Client: Which surface does the binder cover? The target is an endonuclease from Pseudomonadota, and the binder is a nanobody.

Target sequence: MRIRQPCVYILASQRNGTLYIGVTSDLIARLHQHRTSAVPGFTRDYGVNRLMWFEQHGTMDEAILREKRLKKWNRAWKISMIEELNPHWDDLAIGLGFERLPDHATPRVTRPNRT

Starting binder: QVQLVESGGGLVQAGGSLRLSCAASGFTRRIYSMAWFRRAPGKEREFVAAIIVGFRATFYTDSVKGRFTISRDHAKNTVSLQMNSLRPEDTAVYYCAANSSVGDVFDSGAYRYWGQGTRVTVSA

A model of the two together, with the target as the first chain:
């Protein structure tokens, strides 16, 4: 399904992680680019590719203006806006048909089975 | 108990309009998304339109863009589908669906709650 509508969006690596603000005329295509261009290794461990918030607009000019304003906001204001509608920091791309991305690596604790 | 009740279906001539409504009751959590799906005789259920309630984001299948509008009424947990310029191929049973968690809004399998359906017949 292609949705061609101007959008402003926010990606994060995880809850309270690094934020990326972008604008696009095709959110689904842009999300594919962000999620498939992650290179295995270092960038996957810190990948800024999970959709935390988005907003549809009628024109690209409106979306670009909104994006510019949001980039001037301090981090706390951006987080408050995200949490107002997405308090659990769900990856909203799953709601648009994307496959769930792996969680960030957790150190593995190996327990001896017989000791 | 969660219930979704559709209304507004009926018989209409091609080029005409209908407004479907879906009343939701019994939800204990906020609704994340609501959608309309339809099933024509002998065909599989297909996506028509969806709204992500808090974000007020709307999505449409290509064949209904510009003709159908999904909207949320001022009444809580009620969603409408305004159907204009109706065609015989829009003939189907229309189902309202809802989910209270993030899920693929285009996939019928992602919706936990369903209405019983309302029949729409568009005559040539």
């Amino acid at each position: 399904m292609r949705i061609r509508q101007p959008c402003v969006y926010i990606l994060a690596s995880q809850r309270n992680g690094t934020l990326y603000i972008g604008v696009t005329s095709d959110l689904i295509a842009r999300l594919h680019q962000h999620r498939t261009s992650a290179v295995p290794g270092f960038t996957r461990d810190y990948g800024v590719n999970r959709l935390m918030w988005f907003e549809q607009h009628g024109t690209m000019d409106e979306a670009i203006l909104r994006e510019k304003r949001l980039k001037k906001w301090n981090r706390a204001w951006k987080i408050s806006m995200i949490e107002e509608l997405n308090p659990h920091w769900d990856d909203l791309a799953i709601g648009l048909g994307f496959e769930r991305l792996p969680d960030h690596a957790t150190p593995r604790v190996t327990r001896p089975n017989r000791t | 108990q969660v219930q979704l009740v559709e209304s507004g279906g009926g018989l209409v001539q091609a080029g005409g309009s209908l407004r479907l409504s879906c009343a939701a009751s019994g939800f204990t959590r906020r609704i994340y998304s609501m959608a309309w799906f339809r099933r024509a005789p002998g065909k599989e259920r297909e996506f028509v339109a969806a709204i992500i309630v808090g974000f007020r984001a709307t999505f449409y299948t290509d064949s209904v863009k510009g003709r159908f509008t999904i909207s949320r009424d001022h009444a809580k947990n009620t969603v409408s589908l305004q159907m204009n310029s109706l065609r015989p191929e829009d003939t189907a049973v229309y189902y309202c669906a809802a989910n209270s968690s993030v899920g693929d809004v285009f996939d019928s399998g992602a919706y936990r709650y369903w209405g019983q359906g309302t029949r729409v017949t568009v005559s040539a």

Consultant: It covers a largely hydrophobic patch formed by the target's Trp53, Phe54 and Gln56 on a strand, Ile28 and Leu85 in helices, and the stretch from Asp90 to Gly97. The binder meets it with Phe55, Ala57, Thr58 and Phe59 of its CDR2 loop and Val102, Asp104, Val105 and Phe106 of CDR3. Numbering is sequential along each chain and follows no antibody scheme. All structures and binding outcomes here are computed, not measured.

Client: The starting binder is the working design for trial 1. Does G54I with T58A enhance binding?

Consultant: No, the pair reduces predicted binding and is dropped. Binder residue 54 only grazes target Leu85, as glycine or isoleucine. The binder's Ala58 keeps the backbone hydrogen bond to target Gln56 and adds one to Gln5, while binder Phe59 reaches target Ile28. These contacts don't explain the decline.

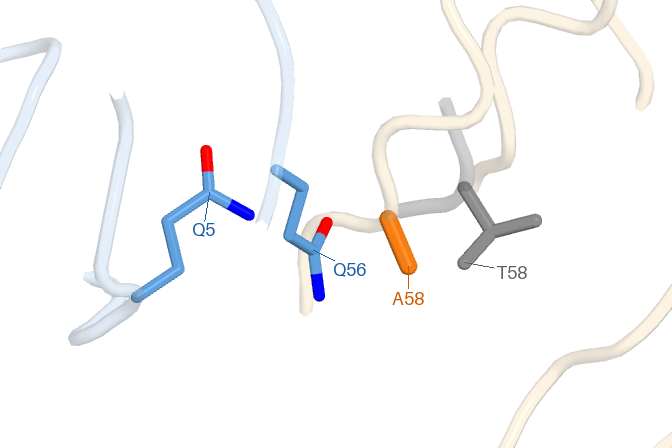
T58A beside target Gln5 and Gln56, with the old side chain gray, the new one orange and the target's residues blue. Each close-up shows one of several predicted models, with close polar atoms joined by dashes; the text follows the consensus of the predictions, so the two can differ.

Client: In trial 2, how does G103R look for binding?

Consultant: Poor; predicted binding deteriorates sharply. The binder's Gly103 lightly brushes target Ile94 and Gly95, and with arginine there the binder cannot be placed reliably. This version of CDR3 may need glycine's small size or backbone freedom, and the glycine stays.

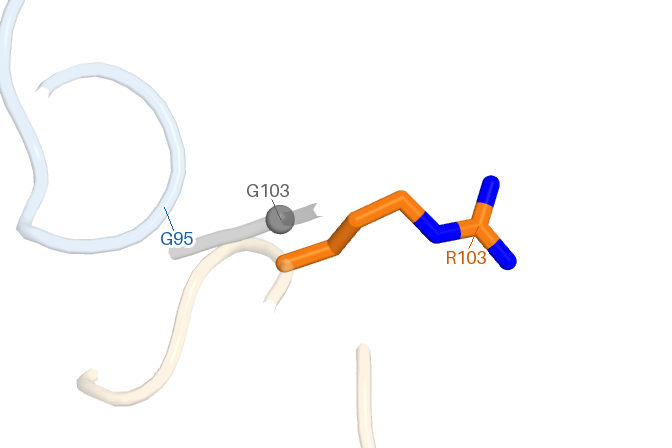
G103R shown with target Gly95.

Client: Would F55Y, in trial 3, likely compromise the binder's hold?

Consultant: Unlikely; the modelled hold stays about the same. Either ring rests against target Trp53, Phe54, Leu85 and Leu92, so the added hydroxyl seems tolerated. Binder Arg30 gains a hydrogen bond to the backbone of target Leu85, without evident benefit. The working design keeps Phe55.

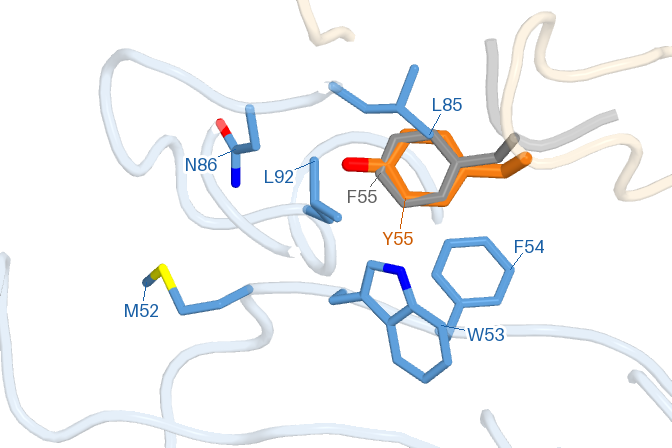
F55Y among target Trp53, Phe54, Leu85 and Leu92.

Client: For trial 4, tell me whether T58Q with G103N gains or loses affinity.

Consultant: It loses a great deal of predicted affinity and is discarded. Binder Thr58 has a backbone hydrogen bond to target Gln56, and binder Gly103 lies by target Ile94 and Gly95, but the variant has no dependable placement to compare. Losing the glycine is a plausible cause after trial 2, though neither replacement is isolated.

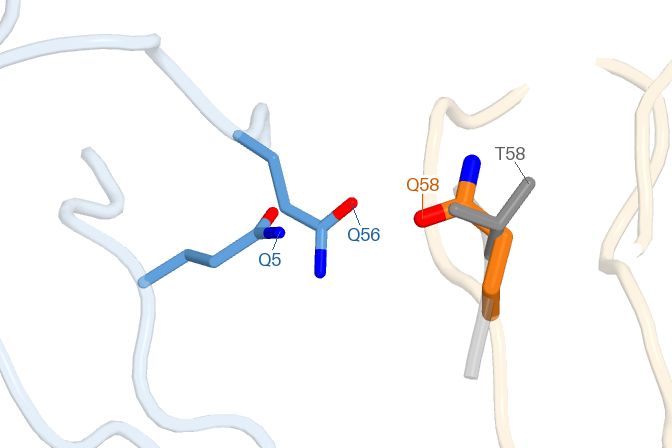
T58Q shown with target Gln5 and Gln56.

Client: Is V105I likely to hurt the interaction in trial 5?

Consultant: No, it is predicted to help, and Ile105 joins the working design. Both residues make the same backbone-to-backbone hydrogen bond with target Gly95. Isoleucine keeps valine's branched shape and adds a carbon, which may cover the hydrophobic surface near target Leu96 better; the unchanged bond doesn't explain the gain.

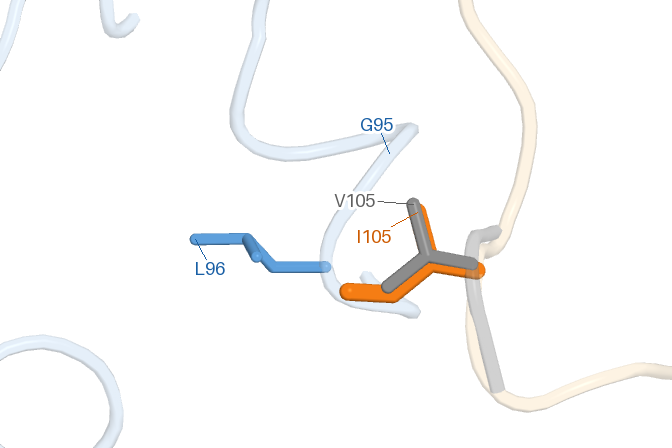
V105I beside target Gly95 and Leu96.

Client: Does F59W with V102Y enhance binding in trial 6?

Consultant: No, computed binding falls, so neither is kept. Binder Phe59 now touches target Ile3, Phe54 and Leu96, and tryptophan loses Ile3. Binder Val102 touches target Asp90, Leu92 and Ile94, while tyrosine retains only Leu92. Both larger side chains reach less of the target, suggesting a poorer fit, but either could be responsible.

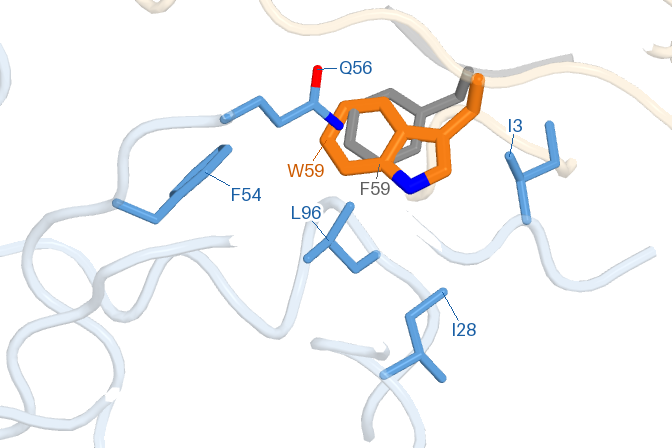
F59W among target Ile3, Ile28, Phe54 and Leu96.

Client: Trial 7 puts G103R into the design carrying Ile105. How does that look?

Consultant: Poor; binding is predicted to deteriorate greatly, and Gly103 remains. The arginine hardly meets target Gly95, and the binder shifts. Its Arg56 gains a salt bridge with target Glu55, and its Arg30 a hydrogen bond to the backbone of target Glu84. Meanwhile its Ala57, Phe59 and Val102 leave target Gln56, Phe54 and Asp90, respectively. The new polar contacts apparently don't make up for the shift.

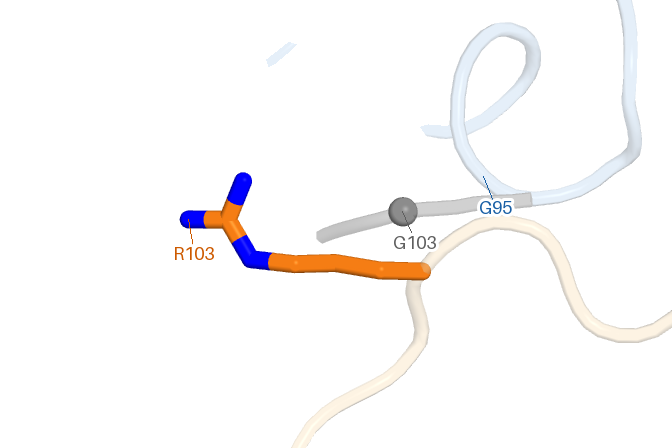
G103R near target Gly95.

Client: Would F55V compromise the hold in trial 8?

Consultant: Yes, the predicted hold weakens, and the replacement is dropped. Valine still meets target Phe54 and Leu85 but loses Trp53 and Leu92, although binder Ile105 settles against target Gly95. Being hydrophobic seems insufficient here, probably because it takes a broad ring to span the strand and the helices.

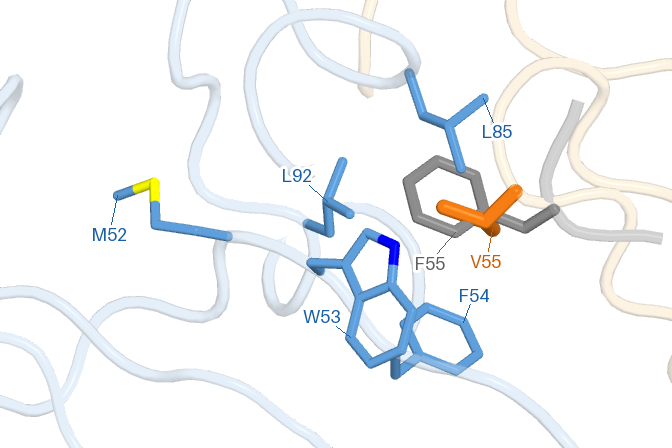
F55V among target Trp53, Phe54, Leu85 and Leu92.

Client: Tell me whether trial 9, F55Q with G103L, gains or loses affinity.

Consultant: It loses predicted affinity heavily and is set aside. Of the ring's partners, binder Gln55 keeps only target Phe54. Binder Leu103 leans on target Ile94, but binder Phe106 loses target Ile28. A polar amide probably suits the hydrophobic patch badly, and the leucine may also disturb CDR3.

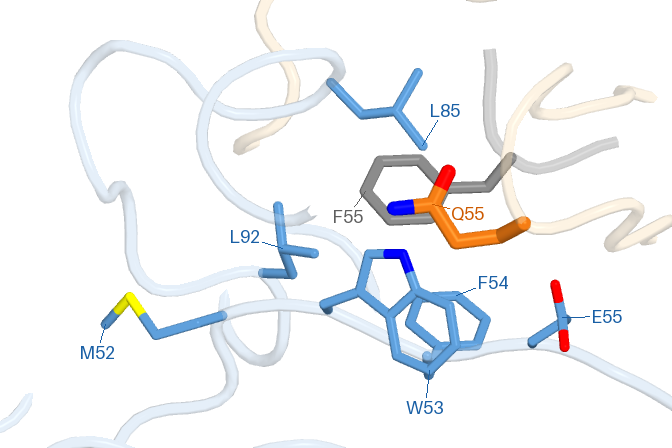
F55Q among target Trp53, Phe54, Leu85 and Leu92.

Client: In trial 10, does F55V with R56Y enhance binding?

Consultant: No, it reduces modelled binding, and the working design stands. Binder Val55 reaches only target Phe54, and binder Tyr56, like the arginine, merely skims target Gln56. The binder's Thr58 gains a hydrogen bond to that glutamine as its Ala57 loses touch with it, and its Phe59 trades target Phe54 for Gln5 and Ile28. None of this appears to compensate for the missing ring at 55.

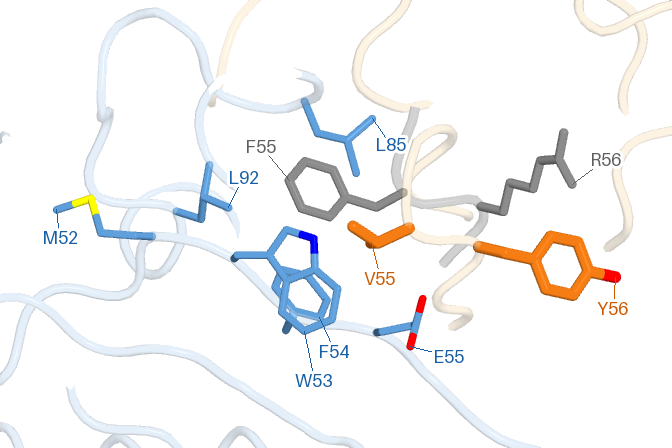
F55V and R56Y shown with target Trp53, Phe54, Glu55, Leu85 and Leu92.

Client: Is trial 11, F55Y with S100F, likely to hurt the interaction?

Consultant: No, it is expected to help, and both enter the working design. Binder Tyr55 keeps the phenylalanine's partners, while binder residue 100 has no lasting target contact before or after. The binder's Ala57, Thr58 and Phe59 change contacts as in trial 10, and its Val102 loses target Asp90. F55Y alone is neutral in trial 3, so Phe100 might help indirectly by shaping CDR3, but it is never tried alone.

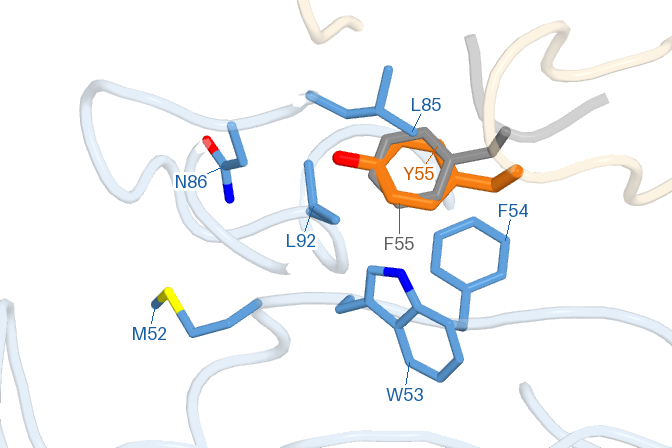
F55Y beside target Trp53, Phe54, Leu85, Asn86 and Leu92.

Client: How does Y55I with A57H look in trial 12?

Consultant: Poor; computed binding drops steeply, and neither is adopted. Binder Tyr55 spans the hydrophobic patch and binder Ala57 sits against target Phe54, whereas the variant finds no reliable position. Removing the ring, crowding the alanine's place with histidine, or both could account for it.

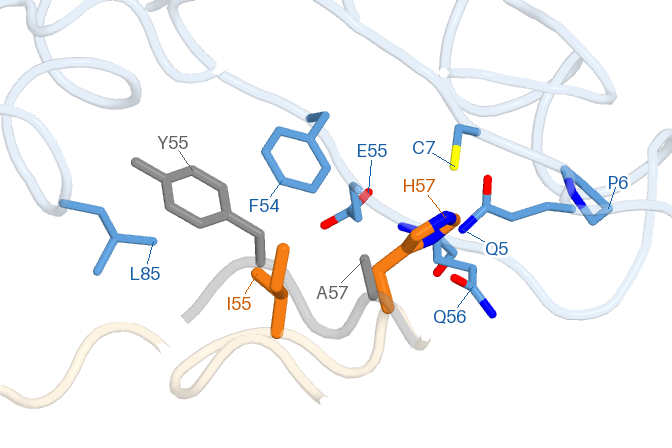
Y55I and A57H laid onto the earlier design's pose, with target Gln5, Phe54, Gln56 and Leu85.

Client: Would D104G compromise the hold in trial 13?

Consultant: Yes, severely in the prediction, so Asp104 stays. The aspartate lies against target Gly97. Glycine instead makes a backbone-to-backbone hydrogen bond with target Gly95, but binder Val102 loses target Leu92 and Ile94, and binder Phe59 loses target Gln5. A second consecutive glycine may leave CDR3 too flexible.

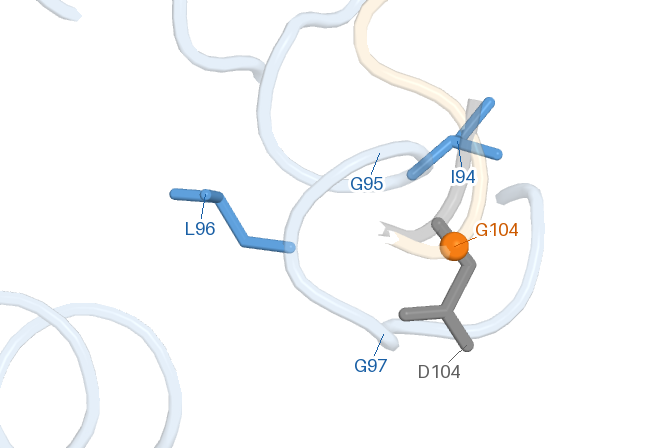
D104G beside target Ile94, Gly95, Leu96 and Gly97.

Client: Tell me whether G103Y gains or loses affinity in trial 14.

Consultant: It loses much predicted affinity and is not kept. Unlike glycine, tyrosine hydrogen-bonds to target Asp90 and presses on Gly95, and binder Asp104 gains a backbone bond with that same Gly95. Yet the binder's Val102 and Phe59 lose the same contacts as in trial 13. The ring seems to win its contacts at its neighbour's expense.

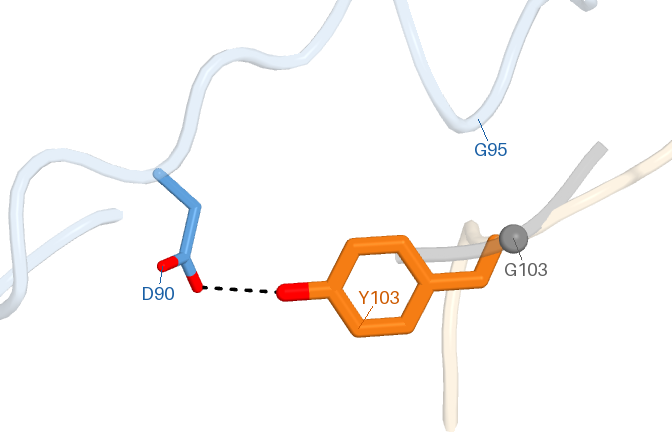
G103Y with target Asp90 and Gly95.

Client: Is I105L with F106S likely to hurt the interaction in trial 15?

Consultant: Yes, it is predicted to hurt badly, and both are dropped. Binder Ile105 bonds to the backbone of target Gly95 and touches Leu96, while binder Phe106 covers target Ile28 and Leu96. The variant's placement is uncertain. Small, polar serine would probably leave that surface exposed, though the leucine may contribute.

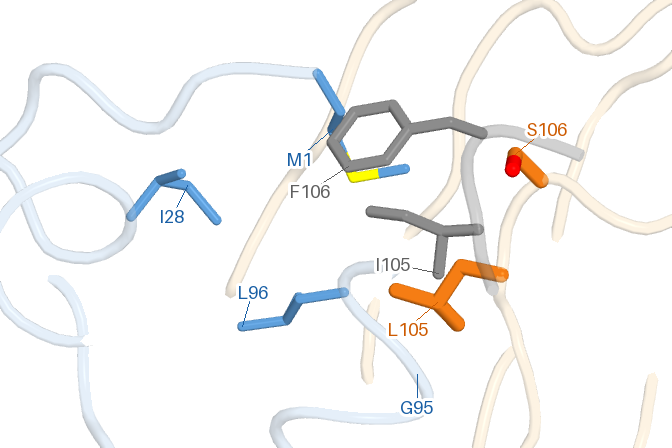
I105L and F106S with target Met1, Ile28, Gly95 and Leu96.

Client: Does F106G alone enhance binding in trial 16?

Consultant: No, it greatly reduces predicted binding, so Phe106 is retained. Glycine has no side chain to offer target Ile28 and Leu96, and no trustworthy complex emerges. This isolates position 106 and suggests that its ring anchors CDR3.

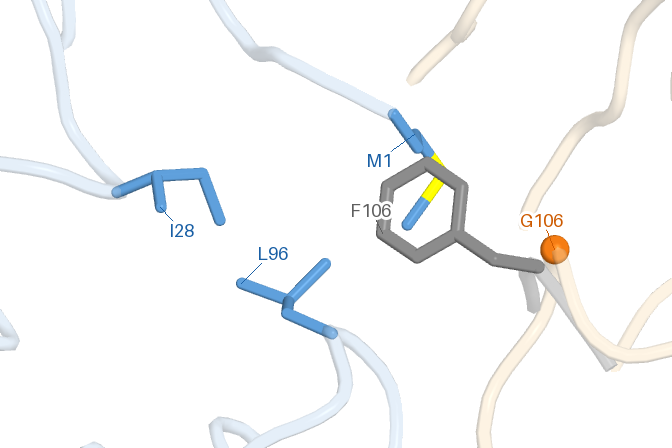
F106G with target Met1, Ile28 and Leu96.

Client: How does V102N with G103R look in trial 17?

Consultant: Promising: predicted binding improves, and both join the working design. Binder Val102 touches target Leu92 and Ile94; asparagine keeps Leu92 and hydrogen-bonds to the backbone of target Asp91 and Gly95. Binder Arg103, like glycine, only brushes target Ile94 and Gly95, and binder Ile52 loses target Phe54. The amide may secure the loop enough to accommodate an arginine that fares badly in trials 2 and 7. However, V102N is not tried alone, and those earlier designs also lack Tyr55 and Phe100.

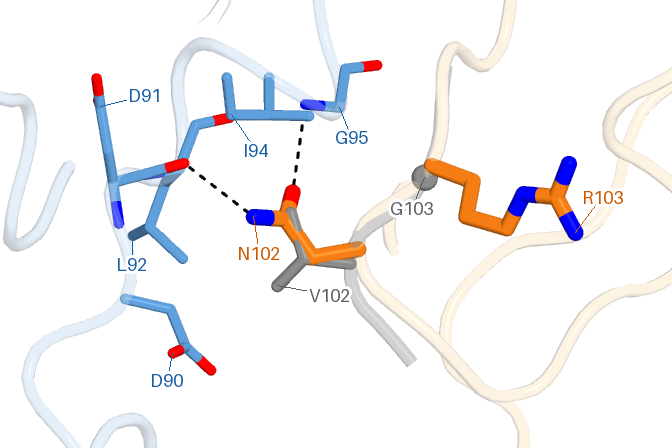
V102N and G103R beside target Asp90, Asp91, Leu92, Ile94 and Gly95.

Client: Would Y55K compromise the hold in trial 18?

Consultant: Yes, the modelled hold is far weaker, and Tyr55 stays. Lysine loses target Trp53 and Leu92 and scarcely reaches Phe54 and Leu85. Binder Thr58 loses its hydrogen bonds to target Gln5 and Gln56, and gains elsewhere, such as binder Tyr32 meeting target Leu92, don't compensate. A flexible, charged chain probably cannot substitute for a flat ring on this hydrophobic surface.

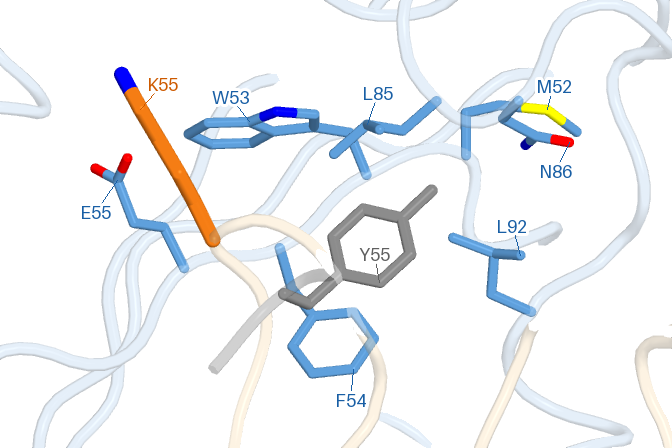
Y55K among target Trp53, Phe54, Leu85 and Leu92.

Client: For trial 19, tell me whether Y55F with D104N gains or loses affinity.

Consultant: Neither; predicted affinity is about unchanged, and the working design stands. Binder Phe55 keeps the tyrosine's partners, and binder Asn104 still meets target Gly97, suggesting that the charge at 104 is dispensable. Binder Thr58 loses hydrogen bonds to target Gln5 and Gln56, while binder Phe59 exchanges target Ile28 for Ile3 and Phe54, at no apparent net cost.

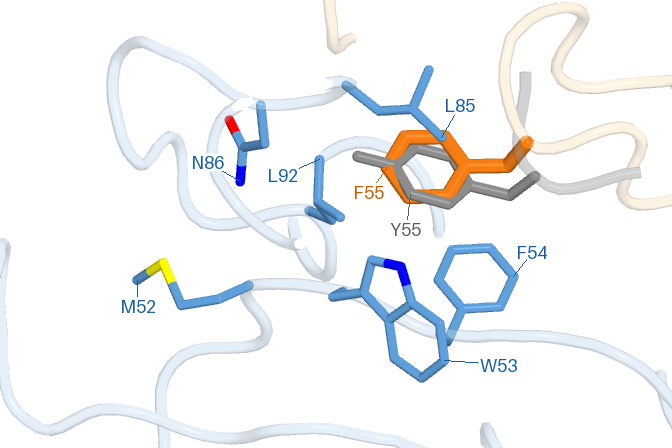
Y55F among target Trp53, Phe54, Leu85 and Leu92.

Client: Which design is best overall?

Consultant: The one from trial 17, carrying F55Y, S100F, V102N, G103R and V105I. It is predicted to bind far better than the start, with a confidently modelled interface.

Its sequence: QVQLVESGGGLVQAGGSLRLSCAASGFTRRIYSMAWFRRAPGKEREFVAAIIVGYRATFYTDSVKGRFTISRDHAKNTVSLQMNSLRPEDTAVYYCAANFSNRDIFDSGAYRYWGQGTRVTVSA

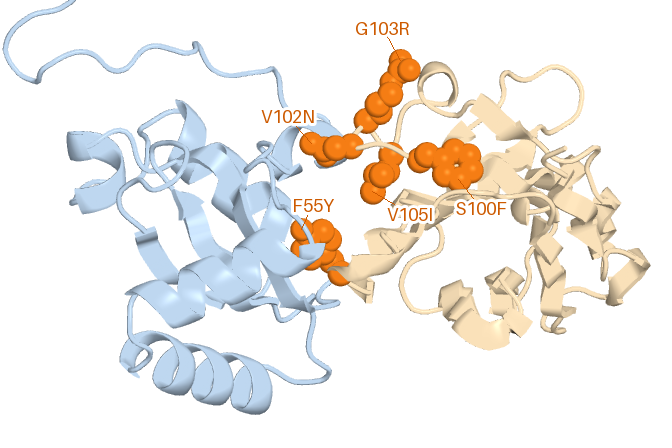
The whole final complex, with the target pale blue, the binder pale orange and the side chains that differ from the start as orange spheres.

Client: What does this target want from a binder?

Consultant: The predictions favor aromatic anchors in both loops: phenylalanine or tyrosine at binder position 55, across target Trp53, Phe54, Leu85 and Leu92, and phenylalanine at binder position 106, over target Ile28 and Leu96. The binder's small Ala57, hydrogen-bonding Thr58 and aromatic Phe59 complete the CDR2 surface, though these are only replaced in paired edits, so their requirements are less certain.

In the binder's CDR3, the predictions favor isoleucine over valine at 105 and appear to accept aspartate or asparagine at 104. They also favor asparagine at 102, bonding to the target's backbone, together with arginine at 103.

They argue against smaller or charged replacements at binder position 55, removing the ring at 106, glycine at 104, and replacing Gly103 while Val102 remains. Extra hydrogen bonds or a salt bridge are no guarantee: several variants gain them while losing established packing, and their predicted binding is worse.